# Designing a minibinder for a MarR family transcriptional regulator

The target is a MarR family transcriptional regulator.

Target sequence: MSDKSAALFALTNSLQPVKRVWRQAATQIFANSGISMSLANLVVIVNRNAQGINQRDLAEEIGMNPGAMVRILDQGTEAEYLERRELSKDRRFKTICILPAGKKLADEIESSANKLRVQLMEDVSVEDIENATRVLRLLEARASNFLQEHIHEKK

Starting binder sequence: DEFSEEVRRDFERLKRDNERDIDAARAKVAASPGSAADVDAEAELAFARENLYWTVFNYALYQYFYAQ

Modelled complex:
């Protein structure tokens, strides 16, 4: 195996354990919020899409099963963190939008997450962090393009 | 060969962690059926199972193509 091939394997093989441990850390932050972890995560994601996010795109981003997502959305609507809007005559597309209480909750969670990121990475340079982000974004974009090319060619 | 041992040690560590997560999530599902905690526990179980699948798959792929 070449040095580059070994480095690329190590990079891609690190993604799952990093996501695993970060999700566990985020779970602790969400537990401090006093609501379920699924709801807290959903509110954070909707807040990041301030103009709204359609329910299909939201389900895909979270990877949540449809029945569970309906239950969590109902909880968020009942708690007035979120609302469903019909922005067109097309009833197949509902948009999920953040409400002021949801924004406040999401901002508090993000502030706690940011404090943890800074604490964990205090001795890592901004340059190293930015390079890692750039490489990960390249990998994501190129893998996505690969998938799109193969899907389109089947048509 | 040094890289092969590193990959094997990583696999064993990841598999152990994934299995521990599965056991913990399964216990939470059993303890809280039909509640809001049940939704979170089911999500953690699905996530942990997917992680184990990828841990095993990546190592099998490595062994097939690289570690002979």

All structures and binding outcomes here are computed predictions, not measurements.

## Variant 1

Problem: How does the starting binder fare with glutamine in place of Ala43 and aspartate in place of Asn51?

Solution: It scores level with the start, which remains the incumbent, or best design so far. Gln43 hydrogen-bonds to the backbone of target Gly63, and Asp51 adds a salt bridge to target Arg23. However, binder Phe47 stops packing against target Lys19 and Arg20, which may cancel those gains.

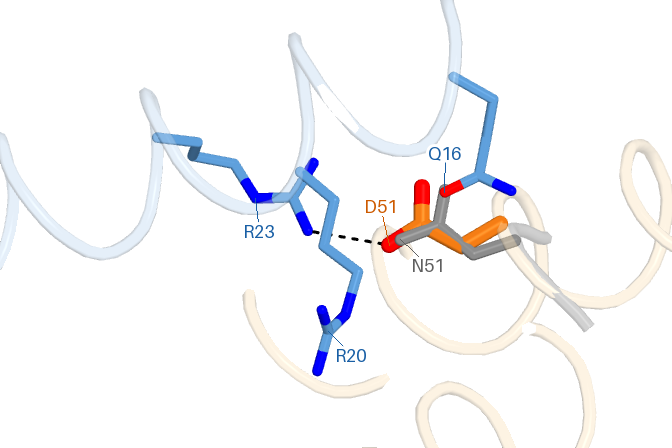
Aspartate in place of Asn51 near target Gln16, Arg20 and Arg23, with the old side chain gray, the new one orange and target residues blue. The close-ups each come from a single predicted structure, whose polar contacts are dashed; the text goes by what most predictions agree on, which may be fewer bonds.

## Variant 2

Problem: What follows from valine in place of Ala43 and methionine in place of Glu44?

Solution: The variant scores below the incumbent. Val43 packs against target Met64, while Met44 trades a faint contact with target Arg23 for one with Met37. Binder Glu42 gains a salt bridge to target Arg71, but Phe47 again leaves target Lys19 and Arg20.

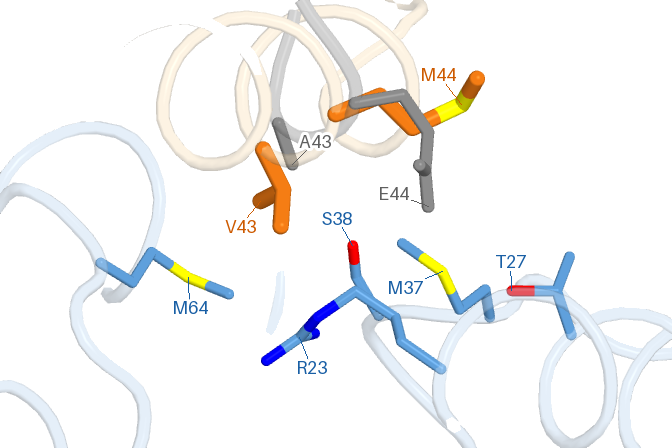
Valine and methionine at binder positions 43 and 44, with target Arg23, Met37 and Met64.

## Variant 3

Problem: On the binder's first helix, what happens with asparagine in place of Asp17 and valine in place of Asp21?

Solution: This pair scores far below the incumbent, and the binder cannot be placed reliably. Both aspartates formed salt bridges with target Arg20, and Asp21 also hydrogen-bonded to target Gln24. Neutral replacements cannot supply that charge pairing, a likely cause.

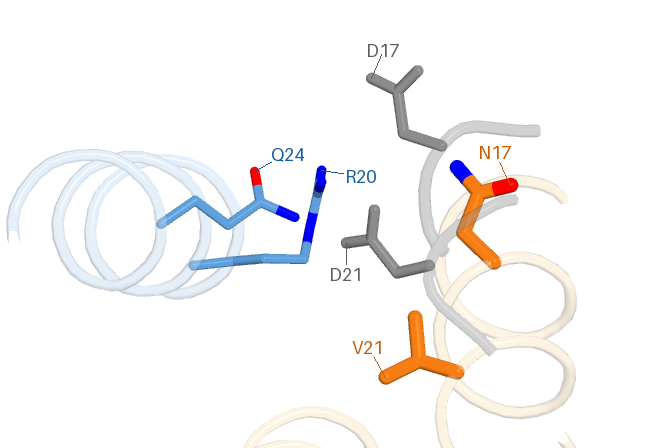
Asparagine and valine at binder positions 17 and 21, beside target Arg20 and Gln24.

## Variant 4

Problem: What about phenylalanine in place of Asp21, with methionine in place of Glu44?

Solution: The result falls far below the incumbent, with no dependable binding geometry. Asp17 remains, but a phenyl ring cannot reproduce Asp21's polar bonds to target Arg20 and Gln24. Met44 may contribute too.

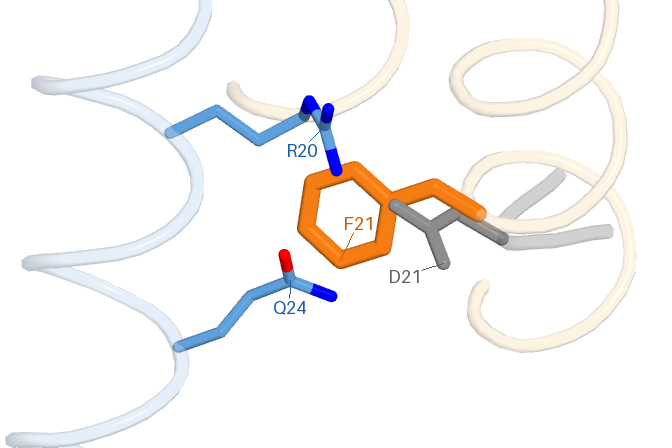
Phenylalanine in place of Asp21, beside target Arg20 and Gln24.

## Variant 5

Problem: How does the binder respond to valine in place of Leu14, glycine in place of Asp21 and methionine in place of Phe47?

Solution: It scores far below the incumbent, and its placement is uncertain. The mutations shorten the side chain against target Pro17, remove a partner of target Arg20 and replace the ring lying across Lys19, Arg20 and Arg23. Glycine also tends to loosen helices, so several causes are plausible.

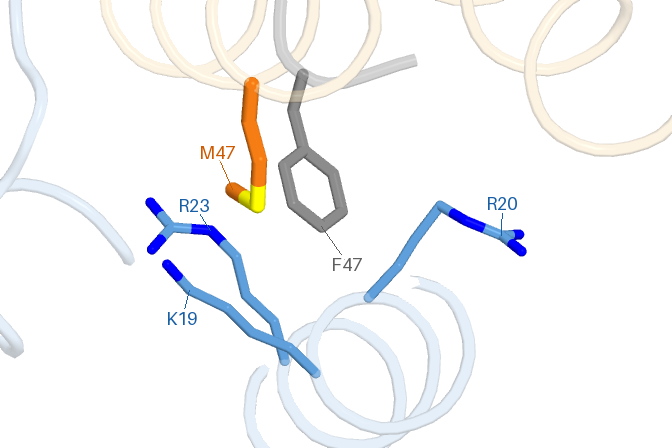
Methionine in place of Phe47, with target Lys19, Arg20 and Arg23.

## Variant 6

Problem: On the second helix, what do threonine in place of Val39 and tyrosine in place of Phe47 do?

Solution: Together they score below the incumbent. Thr39 hydrogen-bonds to target Arg71 but gives up valine's packing against Ile72. Tyr47 keeps target Lys19 and Arg23 but loses Arg20. Each mutation adds a hydroxyl and sheds a packing contact, apparently a poor exchange overall.

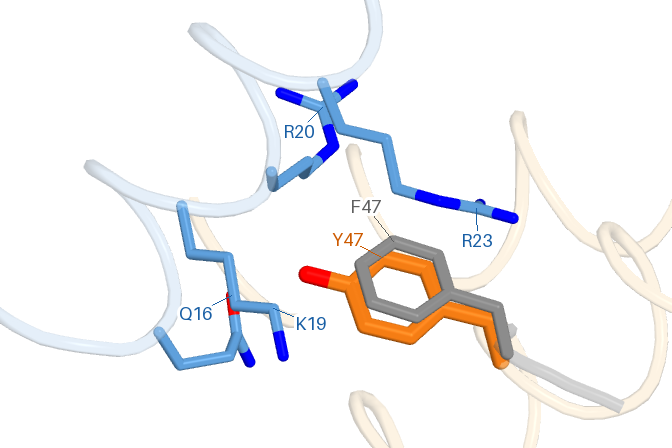
Tyrosine in place of Phe47, with target Gln16, Lys19, Arg20 and Arg23.

## Variant 7

Problem: What comes of leucine in place of Ala36, isoleucine in place of Val39 and phenylalanine in place of Tyr66?

Solution: This variant scores above the incumbent and replaces it. Ala36 only grazed target Gln75, whereas Leu36 packs against Ser36, Ile72 and Gln75 of the target. Ile39 extends valine's contact with target Ile72 to Ala68 and Arg71, and Phe66 stays against target Met1. Fuller nonpolar coverage around Ile72 probably helps, although no mutation is tested alone.

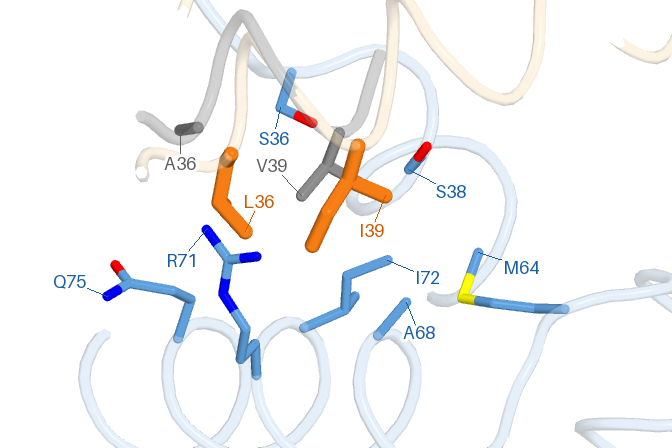
Leucine and isoleucine at binder positions 36 and 39, with target Ser36, Ala68, Arg71, Ile72 and Gln75.

## Variant 8

Problem: How does the new incumbent take methionine in place of Phe3, glutamine in place of Leu36 and asparagine in place of Ile39?

Solution: The combination scores far below it. Gln36 hydrogen-bonds to target Ser36 and Gln75 but leaves Ile72, and Asn39 makes no lasting contact. Met3 only brushes target Ala6, where phenylalanine packed against Met1 and Ala6. The hydrogen bonds seem unable to repay the packing lost at two sites.

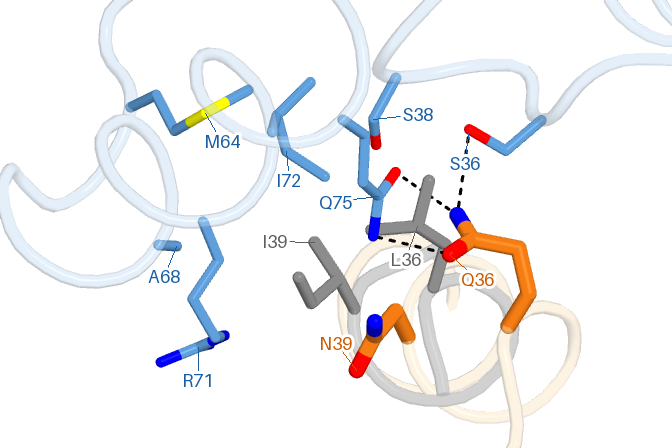
Glutamine and asparagine at binder positions 36 and 39, with target Ser36, Ile72 and Gln75.

## Variant 9

Problem: What is the effect of threonine in place of Asp17 and proline in place of Asp21?

Solution: The variant lands far below the incumbent, without a trustworthy docked position. As in variant 3, both acidic partners of target Arg20 are gone. Proline, lacking a backbone NH, may also distort the first helix.

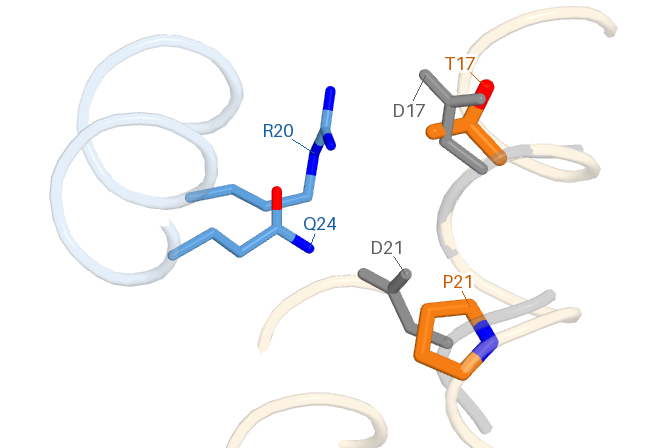
Threonine and proline at binder positions 17 and 21, beside target Arg20 and Gln24.

## Variant 10

Problem: Where do glutamate in place of Asn51 and aspartate in place of Tyr62 leave the binder?

Solution: They leave it far below the incumbent, with its orientation unresolved. Asn51 sat against target Gln16, and Tyr62 packed against target Met1 and Phe9. A short, charged side chain is likely a poor match for that nonpolar patch, though Glu51 may share responsibility.

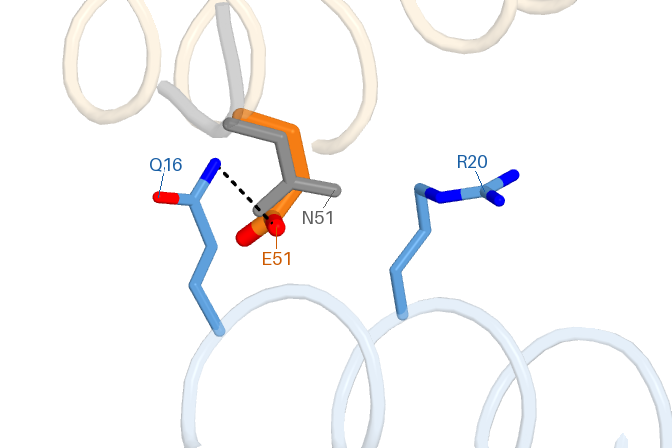
Glutamate in place of Asn51, near target Gln16 and Arg20.

## Variant 11

Problem: What happens with glutamate in place of Phe47 and aspartate in place of Asn51?

Solution: The pair scores below the incumbent. Glu47 forms salt bridges with target Lys19 and Arg23 but packs only against Arg23, while Asp51 keeps asparagine's contacts with target Gln16. Lysine and arginine have long hydrocarbon stems, and covering them with a ring may be worth more here than pairing their charges.

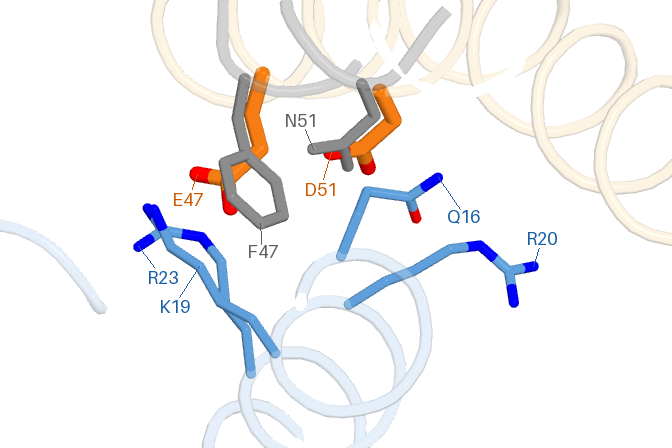
Glutamate and aspartate at binder positions 47 and 51, with target Gln16, Lys19, Arg20 and Arg23.

## Variant 12

Problem: How do isoleucine in place of Phe3, leucine in place of Asn18 and valine in place of Asp21 fare?

Solution: They score far below the incumbent, and no convincing complex emerges. Phe3 packed against target Met1 and Ala6, while Asn18 only skimmed target Gln16 and Arg20. Losing Asp21 is the thread shared with variants 3, 4, 5 and 9, though it never changes alone.

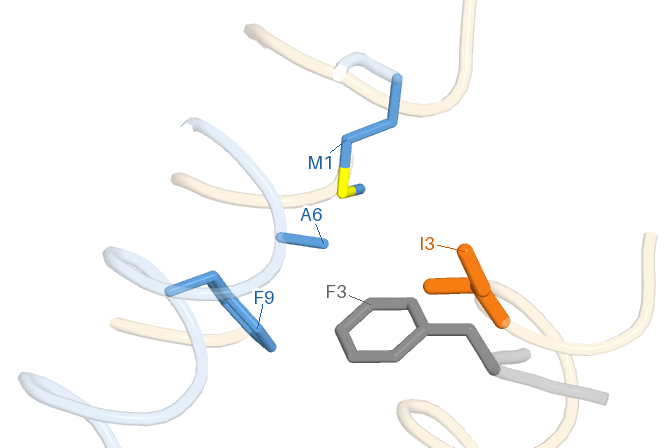
Isoleucine in place of Phe3, with target Met1, Ala6 and Phe9.

## Variant 13

Problem: What results from methionine in place of Glu44, arginine in place of Phe47 and glutamine in place of Asn51?

Solution: The trio scores far below the incumbent. Arg47 brings positive charge close to target Arg23, probably causing repulsion, and Met44 finds no steady partner. Gln51 shifts from target Gln16 to Arg20. Binder Trp54 now packs against Gln16, but binder Thr55 loses its hydrogen bond there.

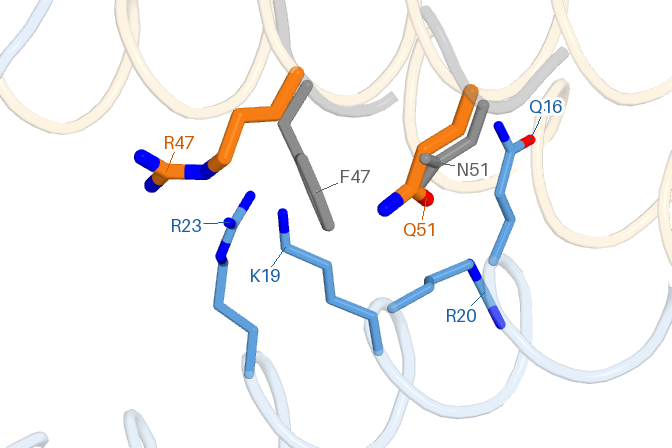
Arginine and glutamine at binder positions 47 and 51, with target Gln16, Lys19, Arg20 and Arg23.

## Variant 14

Problem: What do tyrosine in place of Leu14 and aspartate in place of Glu44 bring?

Solution: Scoring above the incumbent, this variant takes over. Tyr14 packs against target Pro17 as leucine did, and aromatic rings often suit proline. Asp44 forms a salt bridge with target Arg23, which the longer glutamate hardly reached. Either mutation could account for the gain, which comes despite binder Asn51 losing its backbone hydrogen bond with target Gln16.

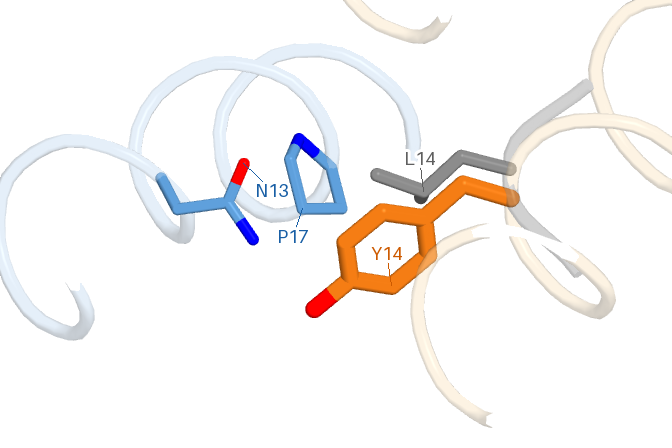
Tyrosine in place of Leu14, beside target Asn13 and Pro17.

## Variant 15

Problem: How does this incumbent respond to isoleucine in place of Asp44 and valine in place of Asn51?

Solution: The variant scores far below it, and the modelled arrangement is unreliable. Isoleucine cannot keep the salt bridge to target Arg23, and valine puts a nonpolar group where asparagine met target Gln16. Both are also branched near the backbone, which may strain the helix.

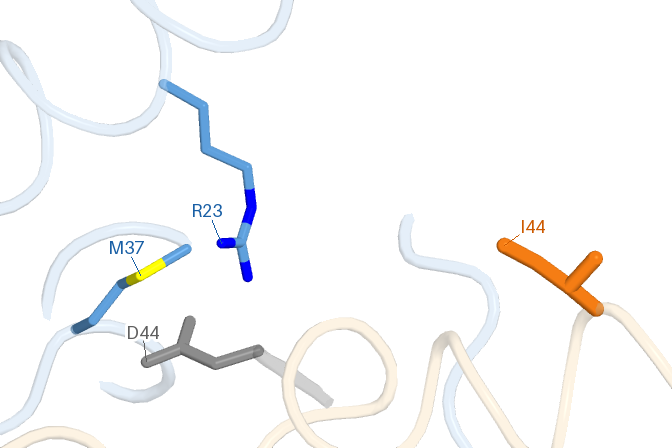
Isoleucine in place of Asp44, overlaid on the earlier design's pose, with target Arg23 and Met37.

## Variant 16

Problem: What do glutamine in place of Ala43 and aspartate in place of Asn51, the mutations of variant 1, do in this background?

Solution: This time they score below the incumbent. Gln43 makes only glancing contacts. Asp51 again pairs with target Arg23, but binder Asp44 loses its own bridge there, and Phe47 leaves target Lys19 and Arg20. The new salt bridge seems merely to displace an existing one, leaving the lost packing unpaid.

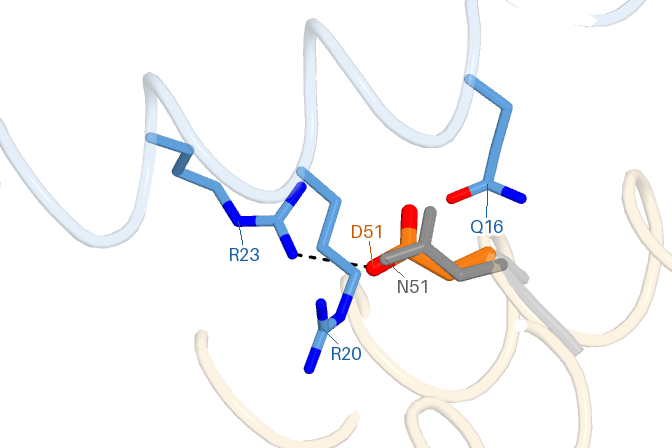
Aspartate in place of Asn51, with target Gln16, Arg20 and Arg23.

## What this target wants from a binder

The best design is variant 14, which carries Tyr14, Leu36, Ile39, Asp44 and Phe66. It scores far above the start, with a confidently predicted interface.

Final binder sequence: DEFSEEVRRDFERYKRDNERDIDAARAKVAASPGSLADIDAEADLAFARENLYWTVFNYALYQYFFAQ

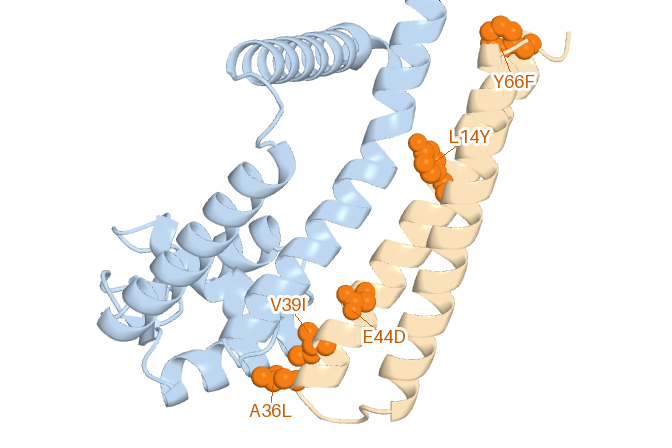
The final complex, with the target pale blue, the binder pale orange and side chains that differ from the start as orange spheres.

The predictions favor acidic side chains facing the target's arginines: binder Asp17 and especially Asp21 at Arg20, and Asp44 at Arg23. Binder Phe47 is best left across the stems of target Lys19, Arg20 and Arg23, since every variant replacing it scores below its incumbent.

They also favor sizeable nonpolar side chains at binder positions 36 and 39, around target Ile72, and aromatic rings at 3, 62 and 66, on target Met1, Ala6 and Phe9. Binder Tyr14 covers target Pro17, and the polar Asn51 and Thr55 meet target Gln16. Binder Asp40, never varied, hydrogen-bonds to target Met37 and Ser38.

The predictions argue against removing Asp21's charge, putting positive charge near target Arg23, or trading packing for new polar bonds. Because the mutations always come in groups, each single-position preference remains an inference.